Substitutions in a nanobody directed at lipoprotein LpqN

The target is lipoprotein LpqN from Cellulomonas.

Target sequence: MRTTAAVVCLGAALALAGCSRGEEPAGDDESGRTEIAPEGDALEIEALDDLGGGETYSDEVLSIAVPEGMTASATPAGGGTSIQLRAAGAPRAAVIVTVTPQEPANPDAVDAASAAAAAQLGASGVVDDLERVPATWSAVPYAVAATYTIALEGAEPLDGLLVTTHNEAETYLVAVSTEAPQGELLSSPGYDALRTLTLKD

Starting nanobody, numbered sequentially along the chain: QVQLVEYGGGSVQAGGYLRLSCVASGSTVLINTMGWYRQAPGKERELVASITSSGSTDYADSVKGRFTISRDNAKNTVYLQMNSLKPEDTAVYYCAAERLIYKGTIYWGQGTQVTVSS

The two are predicted to dock like this:
Amino acid sequence: MRTTAAVVCLGAALALAGCSRGEEPAGDDESGRTEIAPEGDALEIEALDDLGGGETYSDEVLSIAVPEGMTASATPAGGGTSIQLRAAGAPRAAVIVTVTPQEPANPDAVDAASAAAAAQLGASGVVDDLERVPATWSAVPYAVAATYTIALEGAEPLDGLLVTTHNEAETYLVAVSTEAPQGELLSSPGYDALRTLTLKD
Amino acid sequence: QVQLVEYGGGSVQAGGYLRLSCVASGSTVLINTMGWYRQAPGKERELVASITSSGSTDYADSVKGRFTISRDNAKNTVYLQMNSLKPEDTAVYYCAAERLIYKGTIYWGQGTQVTVSS
Repeated sequence: MRTTAAVVCLGAALALAGCSRGEEPAGDDESGRTEIAPEGDALEIEALDDLGGGETYSDEVLSIAVPEGMTASATPAGGGTSIQLRAAGAPRAAVIVTVTPQEPANPDAVDAASAAAAAQLGASGVVDDLERVPATWSAVPYAVAATYTIALEGAEPLDGLLVTTHNEAETYLVAVSTEAPQGELLSSPGYDALRTLTLKD
Repeated sequence: QVQLVEYGGGSVQAGGYLRLSCVASGSTVLINTMGWYRQAPGKERELVASITSSGSTDYADSVKGRFTISRDNAKNTVYLQMNSLKPEDTAVYYCAAERLIYKGTIYWGQGTQVTVSS
């Protein structure tokens, strides 16, 4: 339960604040200690149009390609929507996209949401090596990435990427995450799917 | 910080073989390129071989056909199989890694000695 709840809790943290204890630290001790790195250190995310065939999940807010062997599902979450891409029989989603209405959904809101998610990840007890960097990604107007390792007792470690962004019209925030076995993130189907994300106005 | 530790150095006769390994630990998320450099006494450090997380490889001309680089992403480990060793391969071999974030920073191991006797 705790291990499963922690993974689900991390997914809910990508929905921008489901698992935080809501504790207000004195001074500047919150997620601000995981400062966004300078622009020169940015993660370059190379956008993809598609995965060379296959299905696409699409709704009024976004589209994302679904890797072969996976299915997409959407559920309400925290006043918005959570979309999960999951391989048949997999215990965890390969990709989670969380959409949260926000007015305005501007770069400051993205930074705050990214900082809050990083704080929740850091407080989870199962996340190591948390870092935040700017992300350059032509599919979106502005993005911040967080990278981390999930270390669960009795399980193989996972590498994780959380990208927080907004649509052009600044009417909703999007958090998209993918997790893969350690060392396999950049070659994973989840990362390729993330690169196909397109936001709508 | 990424820490790199090399294994497998030693002495061998010309025509022999060695296999080096290098394990990365610490802040290893988004390591893309890993590789091997070498430095002989009085010479500049030179690239021997590199490999990306997707498996794309590059080799120095002097080692093509004799050395093979490979990688186990799950273990954050890179290997260098060195066959048909020559005395001119004698050097300290250094593991190197670069991440997709903090580009321009190259992380180095402490090095392992390879000595090839004629």

All structures and outcomes here are computed predictions, and none has been confirmed by experiment.

The first candidate changes Ser27 to Phe in the binder's CDR1, where the serine grazes Asp129 and Glu131 of the target. For this variant, the predicted interface is weaker, and the starting design remains the parent sequence. The complex cannot be modelled with confidence, so any explanation is an inference, but a large nonpolar ring may be a poor neighbour for acidic side chains.

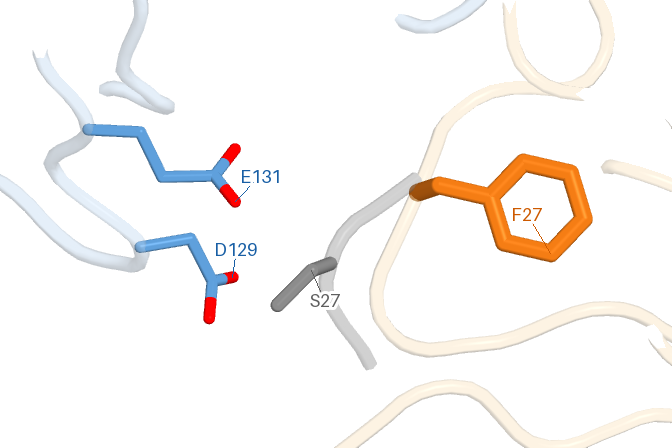
Ser27 to Phe near Asp129 and Glu131, with the variant laid onto the parent's pose, the old side chain in gray, the new one in orange and target residues in blue. Dashes in these pictures mark polar contacts in a single prediction; only those that persist from model to model count as bonds in the text.

In CDR3, the substitution Leu100 to Trp enlarges a side chain that rests against the target's Leu43 and Leu186. Of parent and variant, the better predicted binder is the parent. No reliable arrangement emerges for the variant. The rigid indole is probably too bulky for a hydrophobic patch that accommodates leucine.

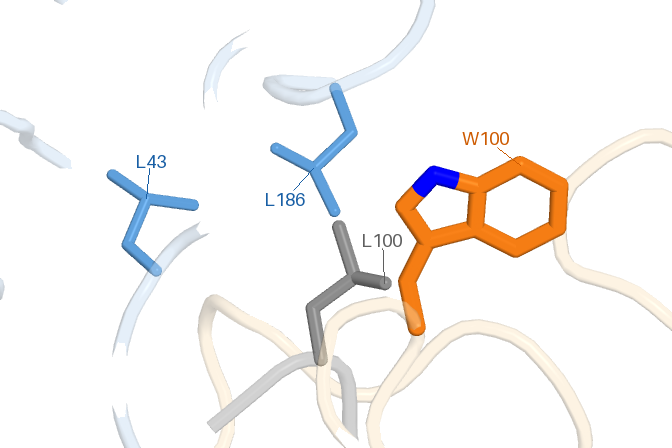
Leu100 to Trp, with target residues Leu43 and Leu186.

Ser27 to Gly removes the small CDR1 side chain lying at the edge of the target's Asp129 and Glu131. The variant is expected to bind less well than the parent and is set aside. Its placement on the target is uncertain. Since phenylalanine also loses ground here, the position may favor a small polar group, although glycine could also loosen the loop.

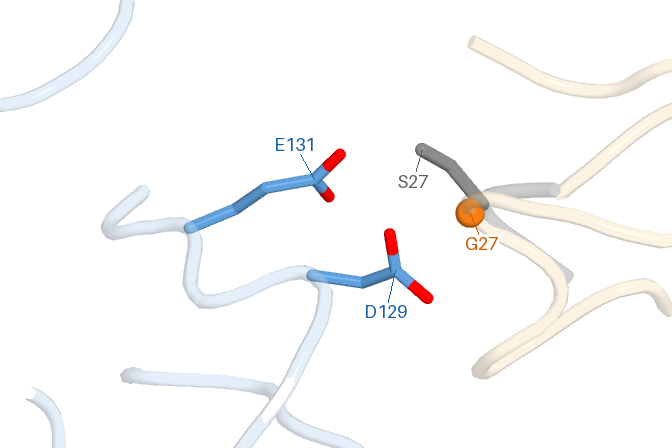
Ser27 to Gly, beside the target's Asp129 and Glu131.

The binder is next modified by Val29 to Ser, at a CDR1 residue that nestles against Thr147, Tyr148 and Asp159 in the target's strands. Predicted affinity falls, and valine stays. The new contacts cannot be assigned with confidence, but a smaller, polar side chain would probably give up the close packing of valine's methyl groups.

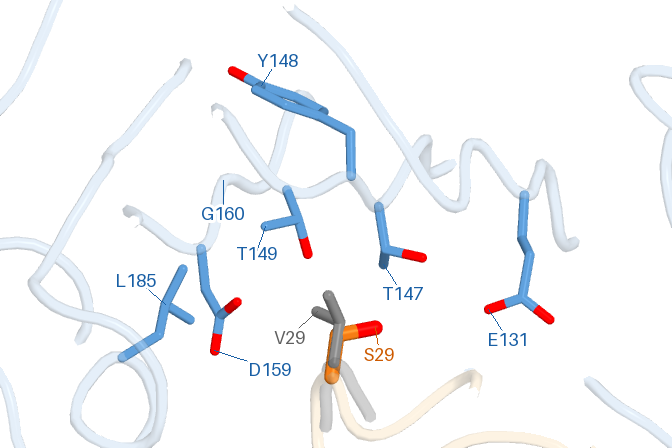
Val29 to Ser, among target residues including Thr147, Tyr148 and Asp159.

Leu30 to Tyr alters the adjacent CDR1 residue, which contacts the target's Leu43, Thr147 and Leu186. For this variant, the computed interface is poorer than the parent's, and the substitution is dropped. No dependable binding geometry is found. Tyrosine is longer than leucine and ends in a hydroxyl, and either feature might fit badly on this largely nonpolar surface.

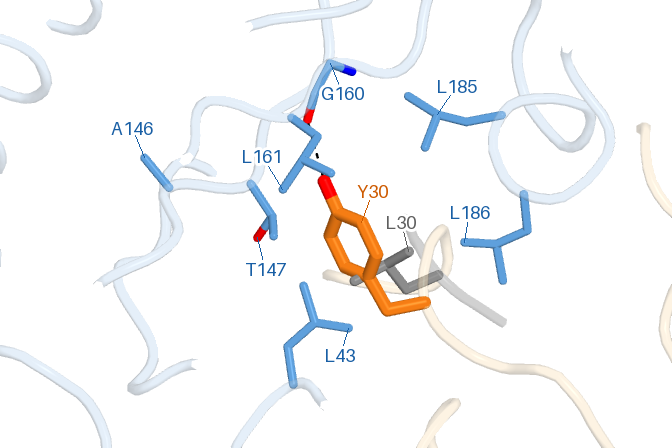
Leu30 to Tyr, among target residues including Leu43, Thr147 and Leu186.

In CDR2, Ser53 to Met lengthens a residue that only brushes the target's Leu186. Between the parent sequence and this candidate, the prediction prefers the parent. The variant has no well-defined position on the target. A nearby leucine might seem to invite a hydrophobic partner, but there may be too little room for methionine.

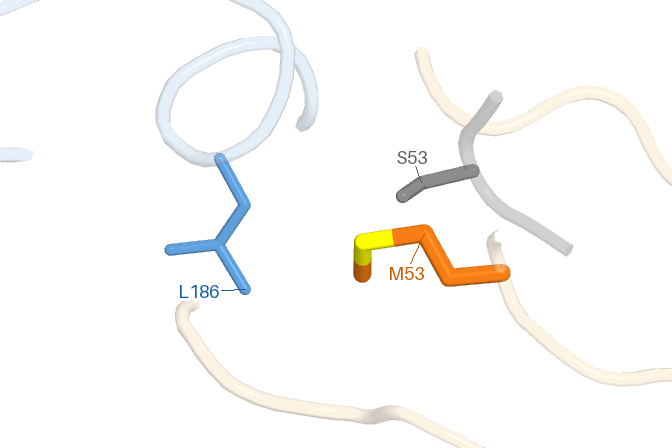
Ser53 to Met, with the target's Leu186.

Ile101 to Met exchanges one hydrophobic side chain for another in CDR3, where isoleucine lies against the target's Leu43 and Val133. The variant is predicted to bind better and becomes the parent sequence. Met101 keeps those partners and also reaches the target's Asp41 and Ala42, plausibly because its flexible, unbranched chain follows the loop more closely.

The modelled interface shifts elsewhere too. The binder's Ser27 now packs against Glu131, its framework Asn76 meets Gln182, and its Tyr102 forms a main-chain hydrogen bond with the backbone of Ala42. In exchange, Leu30 loses its packing with the target's Leu186, as does Tyr102 with Ala37 and Asp41. The gain may therefore owe something to a resettling of the whole binder.

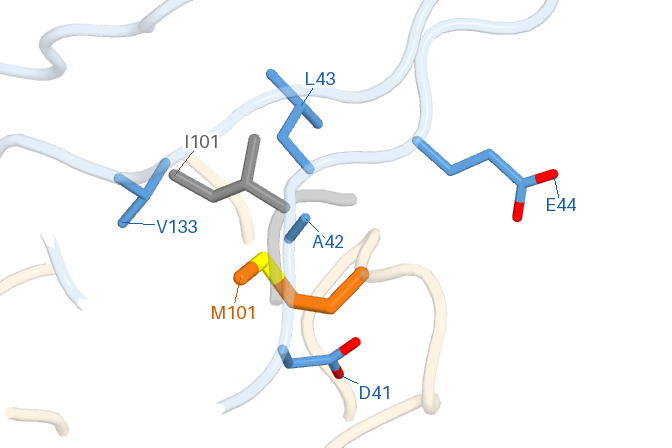
Ile101 to Met, with the earlier binder laid onto the new pose, near the target's Asp41, Ala42, Leu43, Glu44 and Val133.

Lys103 to Gly removes a charged side chain from CDR3. This lysine forms a salt bridge with the target's Glu44 in the starting design, while in the present parent its backbone hydrogen-bonds to Asp41. With the substitution, predicted affinity falls sharply, so lysine is retained. The variant cannot be placed reliably. Glycine could in principle keep a backbone bond, which suggests that the cost lies in lost positive charge beside an acidic loop, or in added flexibility.

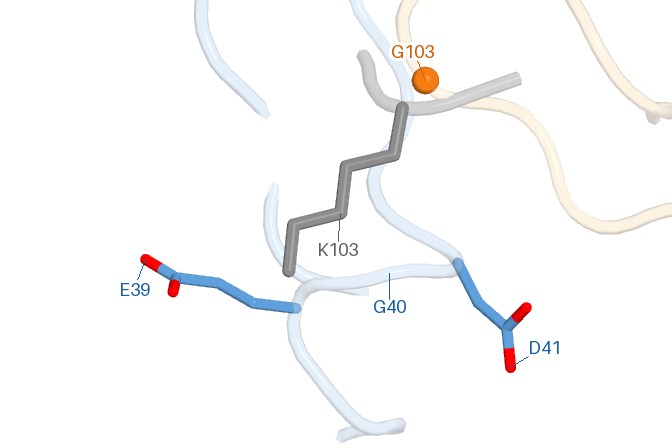
Lys103 to Gly, beside the target's Glu39, Gly40 and Asp41.

Leu30 to Ile moves the branch point of a CDR1 side chain that now touches the target's Leu43 and Thr147. For this variant, modelled binding is about the same, and the parent is kept. Ile30 holds on to Leu43 but no longer packs against Thr147, while the binder's Leu100 gains a backbone-to-backbone hydrogen bond with the target's Glu44. These changes may offset each other. Taken with the tyrosine result, this suggests that a medium-sized aliphatic residue suits the position.

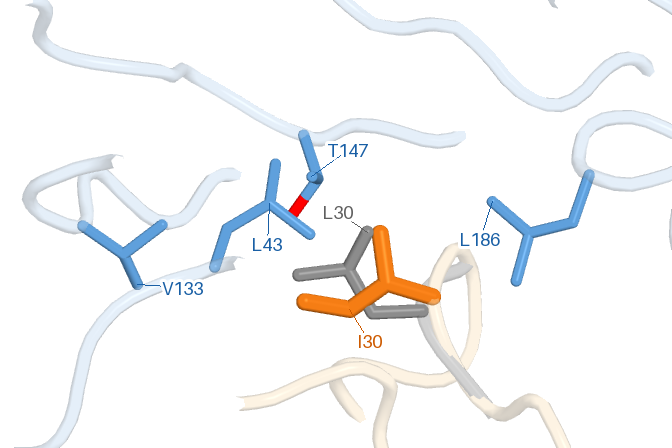
Leu30 to Ile, with target residues Leu43, Val133, Thr147 and Leu186.

Arg99 to Leu replaces the CDR3 residue that makes a salt bridge with the target's Glu131. Of the two sequences, the parent is by far the better predicted binder. The candidate yields no trustworthy complex. Leucine offers a carboxylate neither charge nor side-chain hydrogen bonds, so loss of the ion pair is the likely cause.

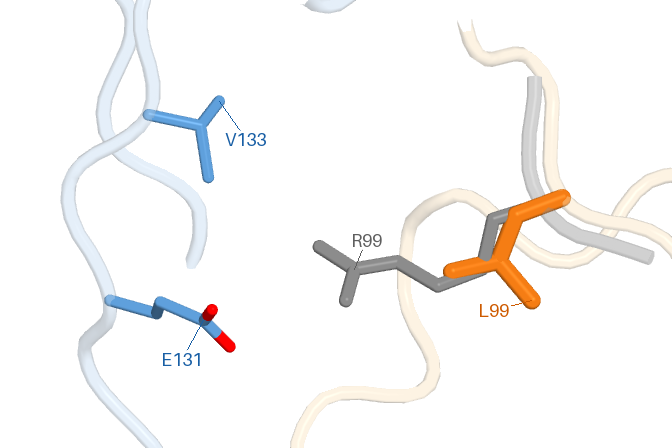
Arg99 to Leu, with the target's Glu131 and Val133.

Val29 to Ser is now tried in the parent carrying Met101, where the CDR1 valine still sits against the target's Thr147, Tyr148 and Asp159. The variant is expected to bind far less well and is discarded. Once again its binding geometry is unresolved. A loss in both backgrounds supports the inference that the nonpolar bulk of valine helps seat CDR1 on these strands.

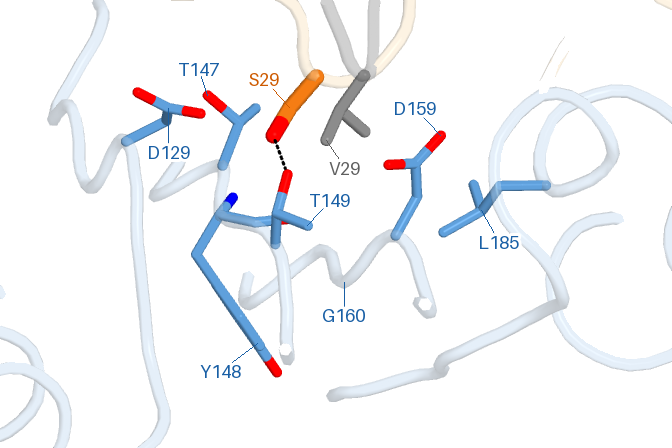
Val29 to Ser, near target residues including Thr147, Tyr148, Thr149 and Asp159.

Ser53 to Leu places a branched hydrophobic group in CDR2, where serine lightly touches the target's Gly183, Leu186 and Ser187. The binder's computed affinity drops steeply, and the parent stands. No convincing model of the complex results. Leucine and methionine are both larger and less polar than serine, so crowding or loss of the hydroxyl could account for both outcomes.

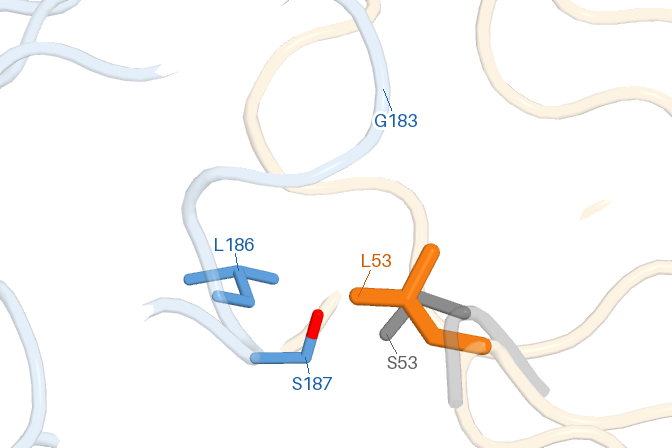
Ser53 to Leu, with target residues Gly183, Leu186 and Ser187.

Val29 to Leu adds a carbon to the CDR1 side chain facing the target's Thr147, Tyr148 and Asp159. For this candidate, the predicted interface is much weaker, and valine is kept. Where the leucine would lie is uncertain. With both serine and leucine disfavored, hydrophobicity alone seems insufficient, and the site probably selects for the compact, beta-branched shape of valine.

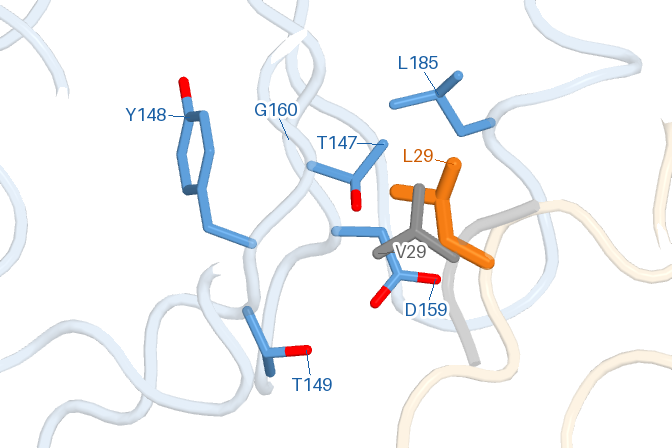
Val29 to Leu, among target residues including Thr147, Tyr148 and Asp159.

Glu98 to Lys reverses a charge in CDR3, at a residue with no persistent contact with the target. Of parent and variant, the better predicted binder is the variant, which becomes the parent sequence with both Lys98 and Met101. The lysine makes no lasting contact either, so contacts do not explain the gain. A more favorable overall charge near this acidic target is one possibility, and an effect on loop conformation is another.

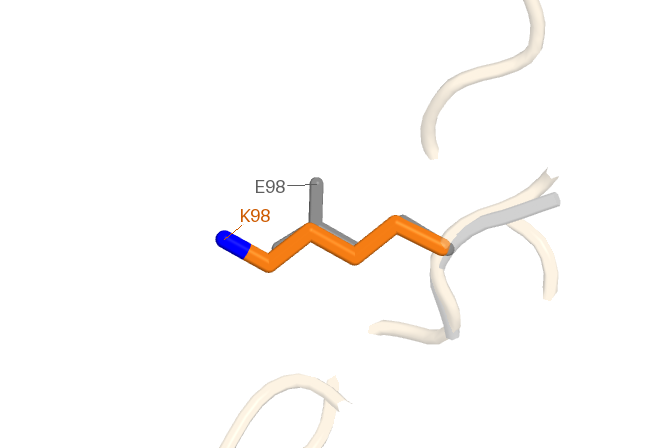
Glu98 to Lys, with no target residue close enough to be drawn.

Ser54 to Gly trims a CDR2 residue that skims the target's Ser187. The variant is expected to bind about as well as the parent and is not carried forward. Gly54 makes the same marginal contact, which suggests that the serine side chain contributes little here.

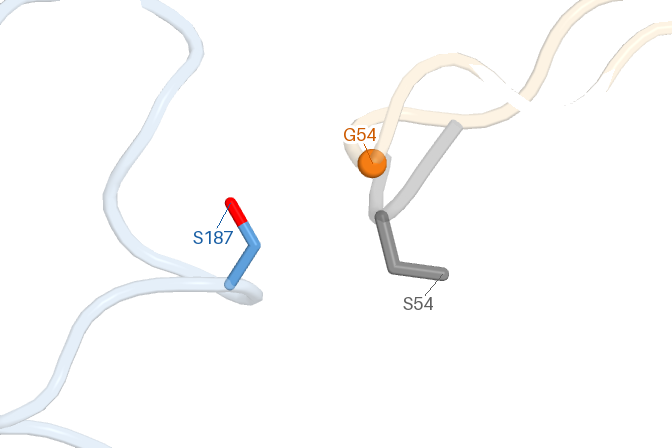
Ser54 to Gly, beside the target's Ser187.

The binder is then modified by Tyr102 to Arg in CDR3. The tyrosine's main chain hydrogen-bonds to the target's Asp41 and to the backbone of Ala42. Predicted affinity rises, and Arg102 joins Lys98 and Met101 in the parent sequence. Arginine preserves those hydrogen bonds and adds packing against the target's Thr136. Its reach may explain the gain, and its charge may suit the acidic surroundings, although no salt bridge is seen.

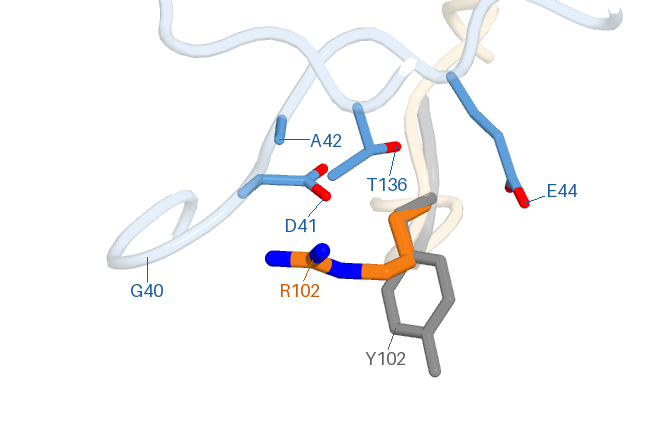
Tyr102 to Arg, with target residues Gly40, Asp41, Ala42, Glu44 and Thr136.

Ile106 to Ala shortens a CDR3 side chain that does not consistently touch the target. For this variant, predicted binding is essentially unchanged, and the parent is retained. Alanine likewise makes no regular contact, so the extra bulk of isoleucine appears to matter little to recognition.

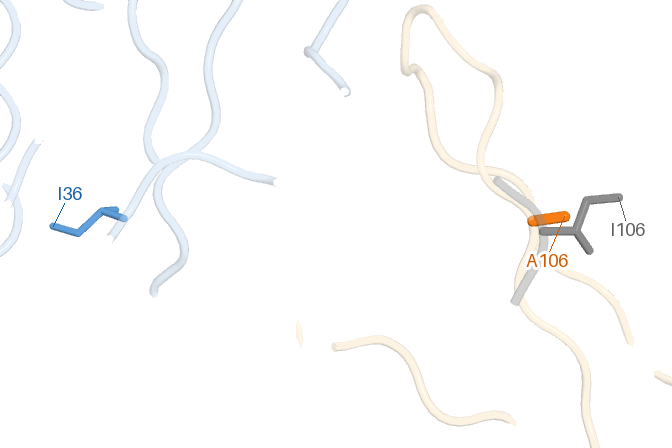
Ile106 to Ala, with the target's Ile36.

The best design overall combines Glu98 to Lys, Ile101 to Met and Tyr102 to Arg, all in CDR3. It is predicted to bind far better than the starting nanobody, although confidence in its modelled interface is only moderate.

Final sequence: QVQLVEYGGGSVQAGGYLRLSCVASGSTVLINTMGWYRQAPGKERELVASITSSGSTDYADSVKGRFTISRDNAKNTVYLQMNSLKPEDTAVYYCAAKRLMRKGTIYWGQGTQVTVSS

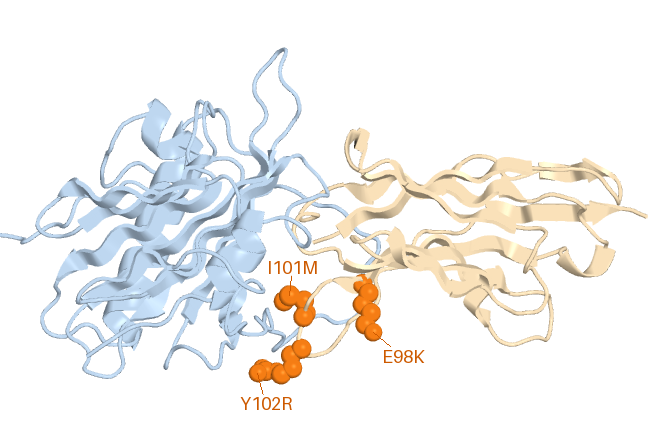
The whole final complex, with the target in pale blue, the binder in pale orange and the substituted side chains Lys98, Met101 and Arg102 as orange spheres.

Against LpqN, the predictions favor closely fitted nonpolar side chains bordered by positive charge. In CDR1, that means valine at position 29 against the target's Thr147, Tyr148 and Asp159, and leucine or isoleucine at position 30 against Leu43. In CDR3, Leu100 covers the target's Leu43, Leu186 and Tyr191, while the flexible Met101 spans Asp41, Ala42, Leu43 and Val133.

Around this core, the favored binder pairs Arg99 with the target's Glu131, which also takes a hydrogen bond from Ser27. Arg102 and Lys103 hydrogen-bond to the target's loop from Glu39 to Ala42, and lysine is preferred to glutamate at position 98 despite lacking a stable partner. The framework residues Asn73, Ala74 and Asn76 meet the target's loop from Gln182 to Glu184, but their preferences are untested. Binder positions 54 and 106 tolerate the smaller residues tried.

The predictions argue against aromatic bulk at binder positions 27, 30 and 100, larger hydrophobic residues in place of Ser53, and serine or leucine in place of Val29. They also disfavor glycine at position 27 and, strongly, the uncharged replacements tried for Arg99 and Lys103.